Q: The target is Sesquipedalian from Anaeramoeba flamelloides, possibly one domain of it: MSQQTKTKTKNETKTKEGYLFRKKVIGWKKNYFCLNGVNLTFYESRENKKLLGTIDISEAHMLPETDEKNSKHSFILTLHLPGGKSIKVSTDTQFNRDLWMKHIEENQEQTSEEN
The starting binder is an antibody Fv: VH: EVQLQESGPSLVKPSQTLSLTCSVTGDSKTSGAISWIRKFPGNKLEYMGYILYSGSAYYHPSLKSRISITRDTSKNQYYLQLNSVTTEDTATYYCARLDLDYWGQGTSVTVSS VL: DIVLTQSPATLSVTPGDSVSLSCRASQSVSINLHWYQQKSHESPRLLIKYASTLESGIPSRFSGSGSGTDFTLSINSVETEDFGMYFCQQSSSNPITFGGGTKLEIK

In silico complex, binder last:
Amino acid sequence: MSQQTKTKTKNETKTKEGYLFRKKVIGWKKNYFCLNGVNLTFYESRENKKLLGTIDISEAHMLPETDEKNSKHSFILTLHLPGGKSIKVSTDTQFNRDLWMKHIEENQEQTSEEN
Amino acid sequence: EVQLQESGPSLVKPSQTLSLTCSVTGDSKTSGAISWIRKFPGNKLEYMGYILYSGSAYYHPSLKSRISITRDTSKNQYYLQLNSVTTEDTATYYCARLDLDYWGQGTSVTVSS
Amino acid sequence: DIVLTQSPATLSVTPGDSVSLSCRASQSVSINLHWYQQKSHESPRLLIKYASTLESGIPSRFSGSGSGTDFTLSINSVETEDFGMYFCQQSSSNPITFGGGTKLEIK
């Protein structure tokens, strides 16, 4: 065992996890999101991994918005999916929304390069 | 593997502009995003701001009037400009990925007459 | 600004000891609390993200716990390579802030 090396792989370097507020018919629900490759999976919470859904983000079009009038849900990200479907999430900081956008873009880019 | 390296002057006079470069290898050019962080004498860390690949930038409110973060996507380089420096800007300056998971080695900058 | 208060400021131990480092936030940061190590003449190294998730490549003797305002970094059986500074950082509110650090040093 000479040394530990960190090698870039398609799935090992592209995971992102964290809480997002998911837009419901009425209000917002805090859910735990996991991005692995192009699969965006969300659960009730980090501790209660009850699966609520999985979304393929490979061809999602992202639309960021800022609602300055809503301090808790100010930074909105809408993922527009093929077939007219969408999911809307929000964060309490611009940093967290931008970090999610970065990770989604990176994983979209990697899928494109392989194909 | 991701590698970041800061470069620039180690000594800057008060009232001048500090200009630093972050060179990045091993990360995507089309989705790269870079943070700038500085560490003051006494081990106090300050997050200065970030820039996305799109060119959109965020700045710490206390620096907003004097800071500029830019990039050159063809060179995969990111730039920090801090105007009107004082001795209180003496610090080690780091660039890092937006996630703060990979950091450059840091560059020490002294602001002195 | 969210203030992160780390304690103790300095912790002197013998290799093999198990230790806990504290980070307290001035208001809730949920799980958006991260831990870094910085050894002399090195840049910060991410150890733990989101309170308890071990970063890839970090030895399992490191662990994190807590949520809200009280967070702990634990090192089980400190090794000689572990001495240095430890910082917590929150990403729950702008501006992003760091704690003042805990120095882990050899007794």
Where do they meet?

A: Mainly along a target helix carrying F95, D98, L99, K102 and E106, with strand residues K16 and Y19 and loop residue R46 alongside. Numbering is sequential along each chain; binder residues are marked VH or VL, and the rest are the target's. All structures and binding effects here are predicted, not measured.

Q: How do VH Y50→V and VL K49→E together affect binding?

A: Predicted binding suffers greatly, and the mutant has no reliable placement. VH Y50, in CDR-H2, lies against F95 and D98 and hydrogen-bonds to D98; valine has neither its ring nor its hydroxyl. Framework residue VL K49 has no lasting contact, but its charge reversal may also matter.

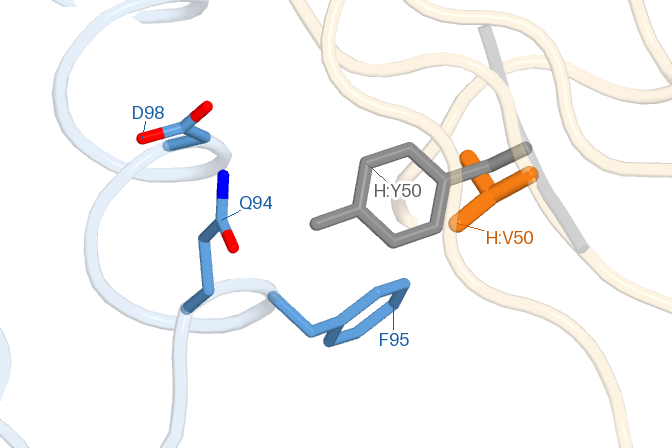
VH Y50→V near Q94, F95 and D98, with the old side chain gray, the new one orange and target residues blue. Throughout, dashed lines are the polar contacts of just the one model drawn; some don't hold up in repeat predictions, and the text doesn't count them.

Q: Does the mutant with VH S28→F, VL S52→T and VL N94→Y retain less affinity than the starting design?

A: Yes, far less is predicted, and its position is uncertain. Originally VH S28 hydrogen-bonds to E109, VL S52 hydrogen-bonds to R46, and VL N94 rests on T93. The new rings may crowd these polar spots, though no substitution is isolated.

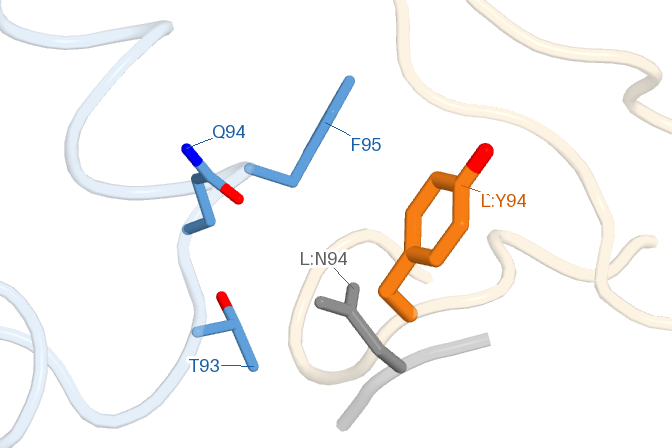
VL N94→Y near T93, Q94 and F95.

Q: Is binding lower or higher after VH Y50→E and VH Y102→Q?

A: Much lower in the prediction, with no dependable pose. Glutamate replaces the ring against F95 and could repel D98, while glutamine removes the CDR-H3 ring that leans on K6. Either could contribute.

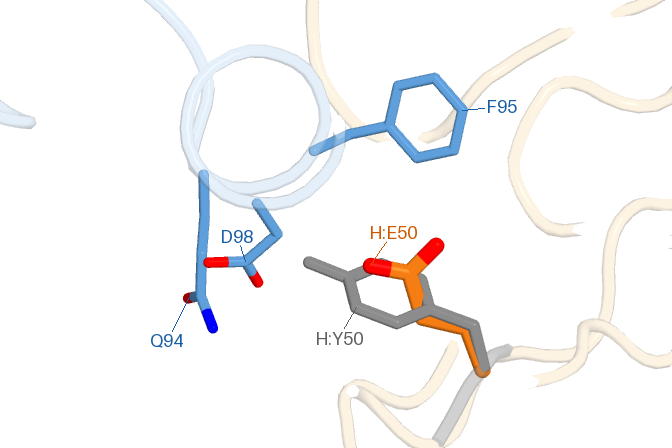
VH Y50→E, overlaid on the earlier pose, near Q94, F95 and D98.

Q: What does VH K29→I do to binding?

A: Predicted binding falls sharply, and the Fv cannot be placed with confidence. This CDR-H1 lysine has no persistent target contact, so the contacts do not explain the loss.

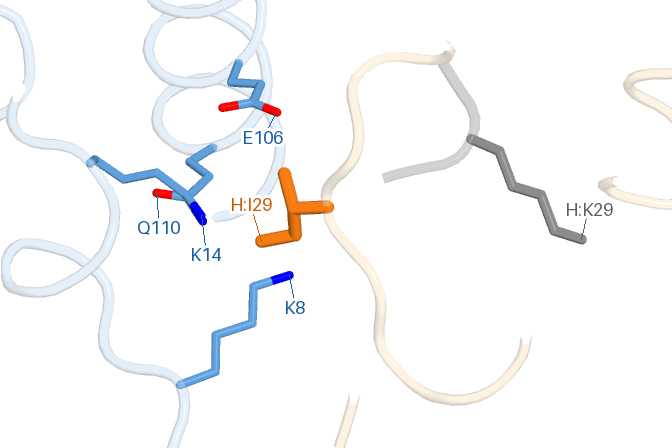
VH K29→I, overlaid on the earlier pose, near K8, K14, E106 and Q110.

Q: Does the VH R97→E mutant retain less affinity?

A: Yes, it is predicted to retain less. In CDR-H3, arginine sits near the similarly charged K102. Glutamate forms a salt bridge there but lies close to acidic E106. The pose moves, adding VH contacts with E105, T7 and K8 while VL loses those with K30, T93 and N96, which may outweigh the bridge.

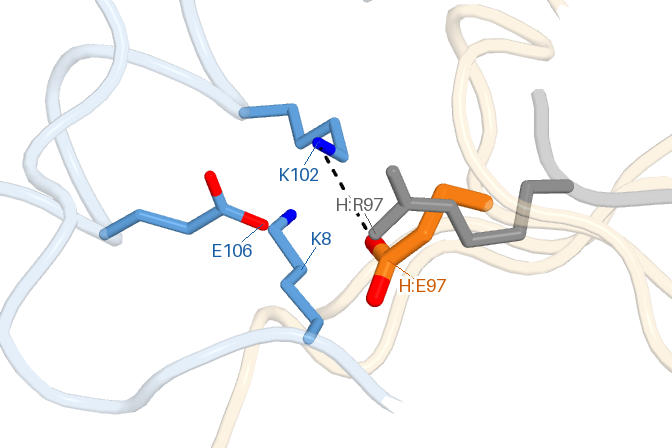
VH R97→E near K8, K102 and E106.

Q: Is binding lower or higher with VH A33→V, VH L52→I and VH R97→K?

A: Far lower, as modelled, and no clear pose emerges. VH A33 grazes K102 and VH L52 rests on D98; their replacements branch near the backbone and may fit the helix poorly. Lysine keeps a positive charge beside K102. Their separate effects are unknown.

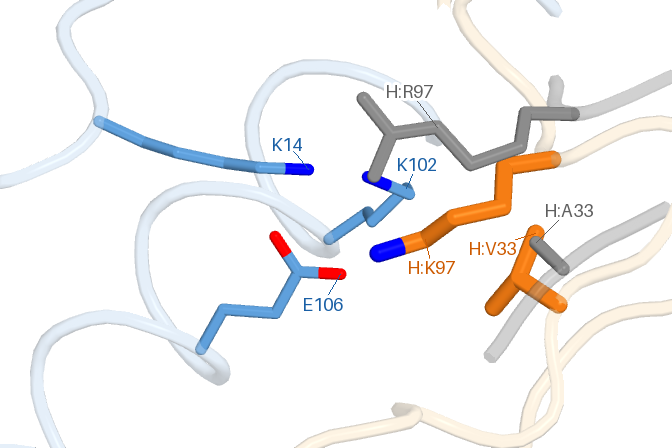
VH R97→K and VH A33→V near K14, K102 and E106.

Q: What is the effect of VH A33→V with VH L98→I?

A: Computed binding suffers badly, leaving the placement in doubt. VH L98, in CDR-H3, nestles among F95, L99 and K102. Isoleucine is equally hydrophobic but differently shaped, so fit may matter here, although the valine could instead be responsible.

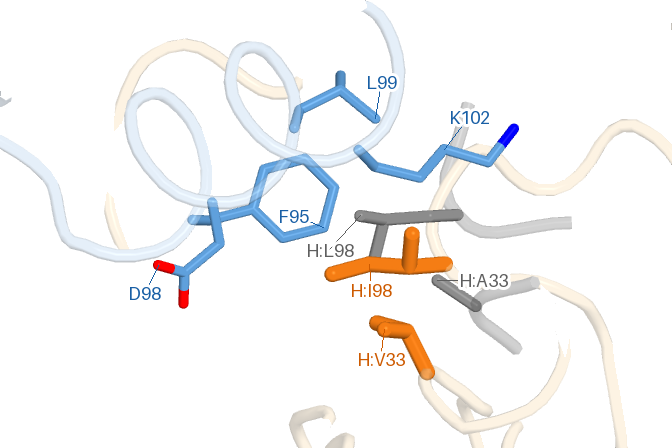
VH L98→I and VH A33→V near F95, D98, L99 and K102.

Q: Does the mutant with VL S56→A and VL N94→R retain less affinity?

A: Yes, much less is expected, and its pose is unresolved. VL S56 makes no regular contact, whereas VL N94, in CDR-L3, sits against T93. A long, charged arginine may not fit there, but it is not tested alone.

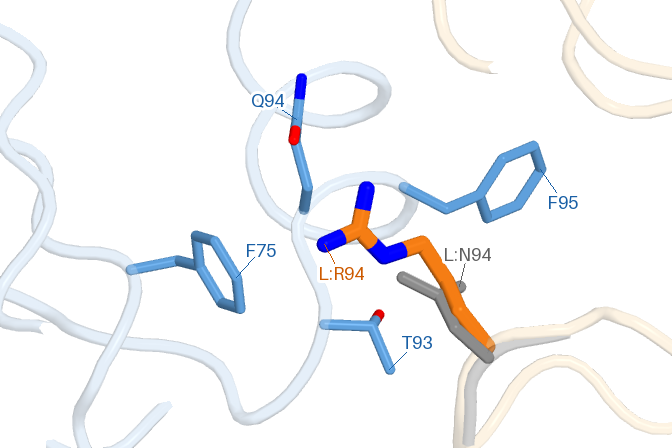
VL N94→R, overlaid on the earlier pose, near F75, T93, Q94 and F95.

Q: Is binding lower or higher after VL T53→D?

A: Lower, by prediction. This CDR-L2 threonine hydrogen-bonds to R46. Aspartate might seem a natural partner for arginine, yet it holds no contact, and other VL contacts with K30, Y19 and R46 disappear. Nearby E17 may disfavor another negative charge.

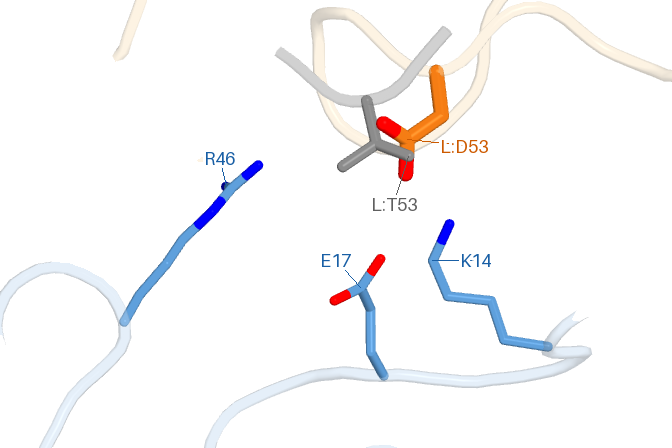
VL T53→D near K14, E17 and R46.

Q: How do VH L98→F, VL I31→D and VL S52→G affect binding?

A: Predicted binding drops steeply, with no trustworthy placement. Phenylalanine adds bulk where leucine meets F95, L99 and K102. Aspartate replaces the hydrophobic CDR-L1 side chain against Y19 and R46, and glycine gives up a hydroxyl at a position bonded to R46. Any could be costly.

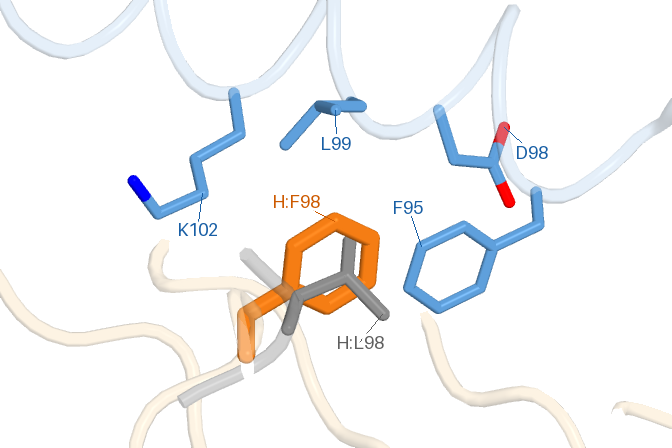
VH L98→F near F95, D98, L99 and K102.

Q: Does the mutant with VH S31→R, VL E55→Q and VL S93→N retain less affinity?

A: Yes, the prediction is for less. VH position 31 trades contact with E106 for salt bridges to E105 and E109, but the pose shifts and VH T30 loses its hydrogen bond to E109. VL position 55 stops brushing K6, while VL position 93 still skims T93. The new bridges evidently do not compensate for the other changes.

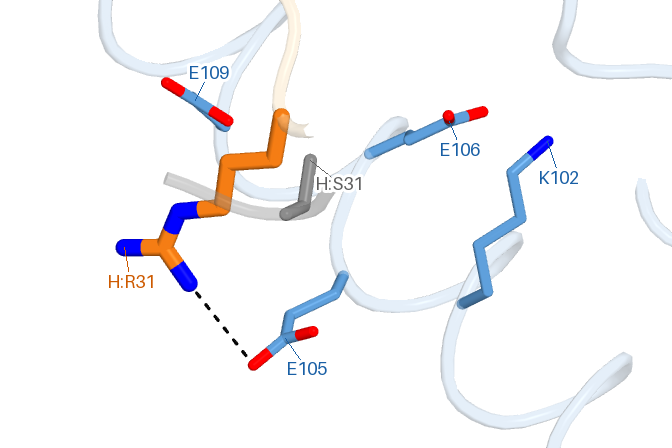
VH S31→R near K102, E105, E106 and E109.

Q: Is binding lower or higher after VH Y50→S and VH L52→P?

A: Predicted to be far lower, with no settled pose. Serine probably cannot span tyrosine's reach to F95 and D98, and proline may distort CDR-H2 where leucine meets D98. The two effects cannot be separated.

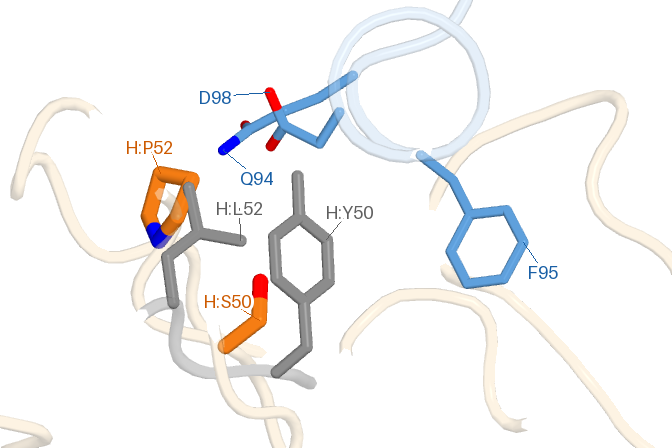
VH Y50→S and VH L52→P near Q94, F95 and D98.

Q: What does VH Y102→R do to binding?

A: Predicted binding is essentially unaltered. Tyrosine's contact with K6 goes, arginine finds no stable partner, and VH R97 now lies near positively charged K14. The ring's contact with the target's N-terminal stretch seems dispensable.

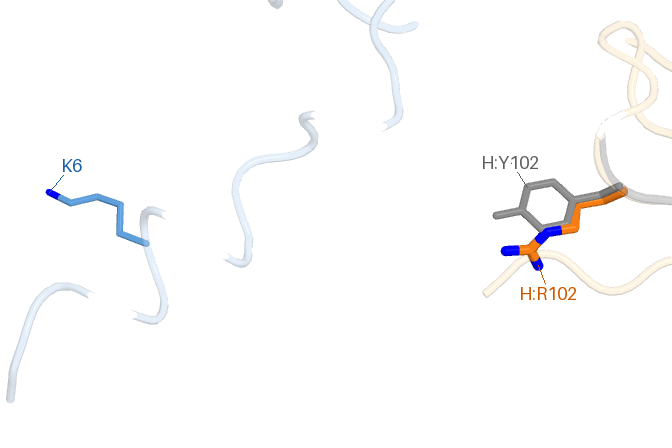
VH Y102→R near K6.

Q: Does the mutant with VH K29→I, VH L52→Y and VL S52→Q retain less affinity?

A: No, it is predicted to hold more, and becomes the best design so far, with all three carried forward. Where leucine meets only D98, VH Y52 lies against D98 and K102 and hydrogen-bonds to their backbone. VL Q52 rests on R46 in place of serine's hydrogen bond, and VH I29 still has no lasting contact.

The pose shifts, bringing VH Y53 onto E105, VL I31 onto Y32 and VL Y50 onto E17. A ring with a polar tip plausibly suits this helix face, but the credit belongs to the combination, especially as VH K29→I alone fares so poorly.

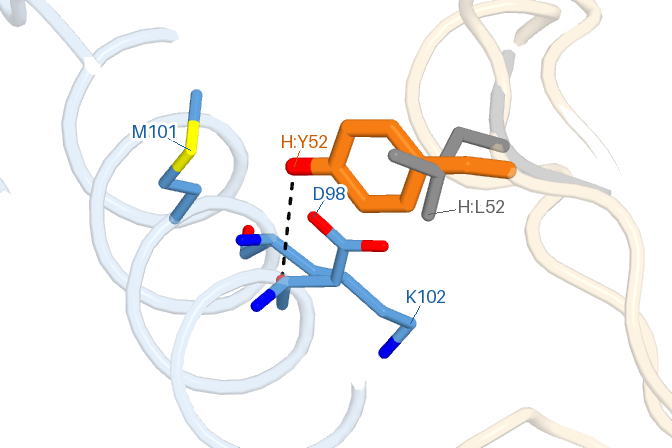
VH L52→Y near D98, M101 and K102.

Q: Is binding lower or higher when VH A57→P and VH R97→E are added?

A: Higher, as computed, and both enter the best design so far. VH position 57 has no sustained contact either way. Arginine near K14 gives way to glutamate bridging K10 and K102, though still close to E106. VH D99 loses its bridge to K102, while hydrogen bonds appear from VH S31 to E106, VH Y52 to E105 and the VH S56 backbone to Q94.

The same glutamate is unfavorable in the starting design, so its value may depend on the shifted pose or on proline shaping CDR-H2.

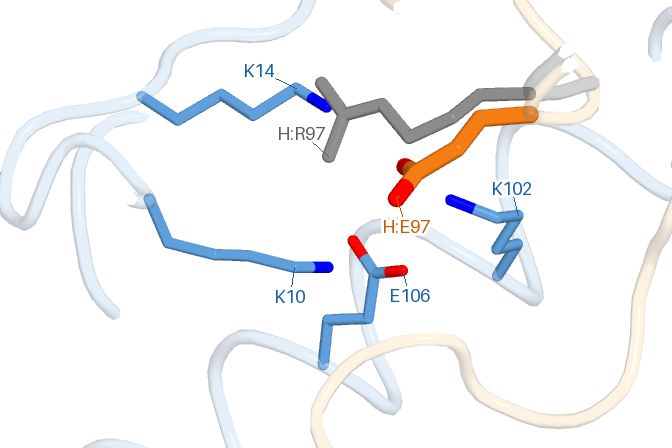
VH R97→E near K10, K14, K102 and E106.

Q: What is the effect of VH I29→Y with VL Y50→N?

A: Predicted binding suffers relative to the best design so far. VH position 29 loses a faint touch on E106. In CDR-L2, asparagine keeps a backbone hydrogen bond to R46 and bonds to the E17 backbone, but lacks tyrosine's bond to K16 and its packing against E17. VL T53 also lets go of E17. Shorter reach may explain this, though the VH change could contribute.

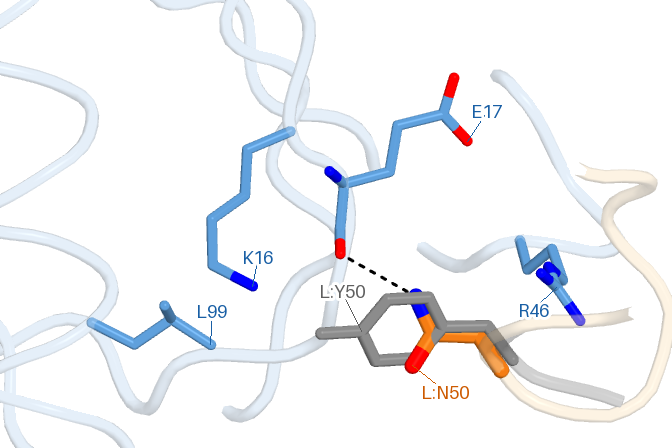
VL Y50→N near K16, E17, R46 and L99.

Q: Does the VL S91→D mutant retain less affinity?

A: No, more is predicted, and it becomes the best design so far. This CDR-L3 position keeps its backbone hydrogen bond to N96, and aspartate restores a contact with F95 that serine makes at the start but has since lost. No salt bridge appears, so the gain may reflect fit more than charge.

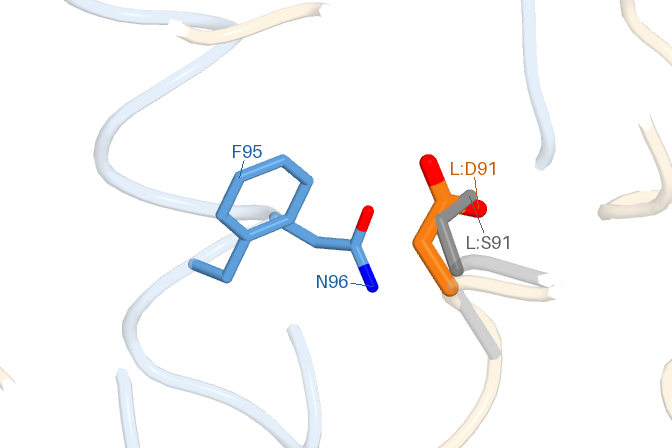
VL S91→D near F95 and N96.

Q: Is binding lower or higher after VL Y50→W?

A: Lower in the model, so tyrosine stays. Tryptophan lies against K16 and E17 and keeps the bond to the E17 backbone, but the hydrogen bonds to K16 and R46 vanish. VL K49 loses T15 and VH E1 loses T9, despite new VH contacts with T7, M101 and H103. Like asparagine, tryptophan misses the K16 bond, suggesting that tyrosine's hydroxyl matters.

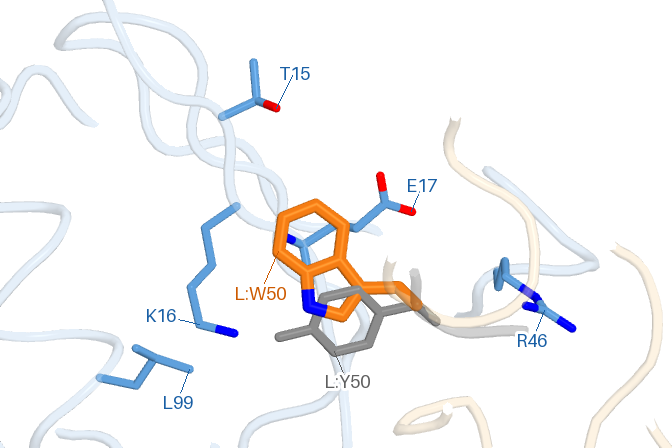
VL Y50→W near T15, K16, E17, R46 and L99.

Q: Which design comes out best overall?

A: The one carrying VH K29→I, VH L52→Y, VH A57→P, VH R97→E, VL S52→Q and VL S91→D. It is predicted to bind far better than the start, with a confidently modelled interface.
Its sequence is: VH: EVQLQESGPSLVKPSQTLSLTCSVTGDSITSGAISWIRKFPGNKLEYMGYIYYSGSPYYHPSLKSRISITRDTSKNQYYLQLNSVTTEDTATYYCAELDLDYWGQGTSVTVSS VL: DIVLTQSPATLSVTPGDSVSLSCRASQSVSINLHWYQQKSHESPRLLIKYAQTLESGIPSRFSGSGSGTDFTLSINSVETEDFGMYFCQQDSSNPITFGGGTKLEIK

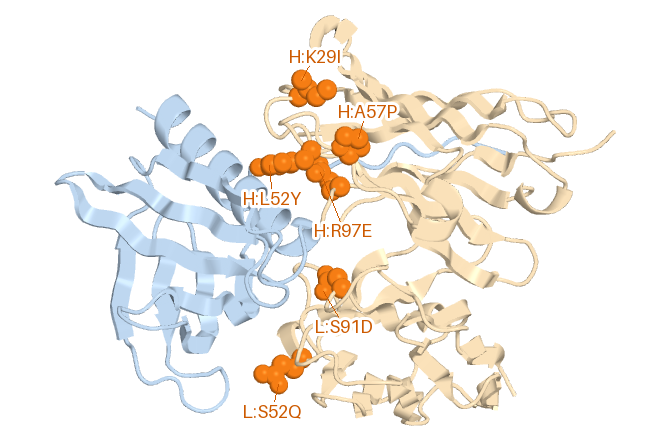
The final complex, with the target pale blue, the binder pale orange and side chains that differ from the start as orange spheres.

Q: What does this target want from a binder?

A: The predictions favor close packing on the helix around F95, D98, L99 and K102, edged with hydrogen bonds. That means tyrosines at VH positions 50 and 52 and leucine at VH position 98, although the evidence comes from combined substitutions. VL D91, supported by a single substitution, joins VL I96 against F95. Acidic VH E97 and VH D99 meet K102 and K14 respectively in the final pose, but the glutamate is favorable only in company with other changes.

On the neighboring strands and loop, the predictions favor VL Y50 bonding to K16, hydrophobic VL I31 against Y19, Y32 and R46, and neutral, polar VL T53 bonding to E17 and R46. They argue against aspartate at VL position 53, replacing the tyrosine at position 50 of either chain and, more tentatively, enlarging VH A33 or VL N94. They also caution against adding a salt bridge at the expense of contacts elsewhere.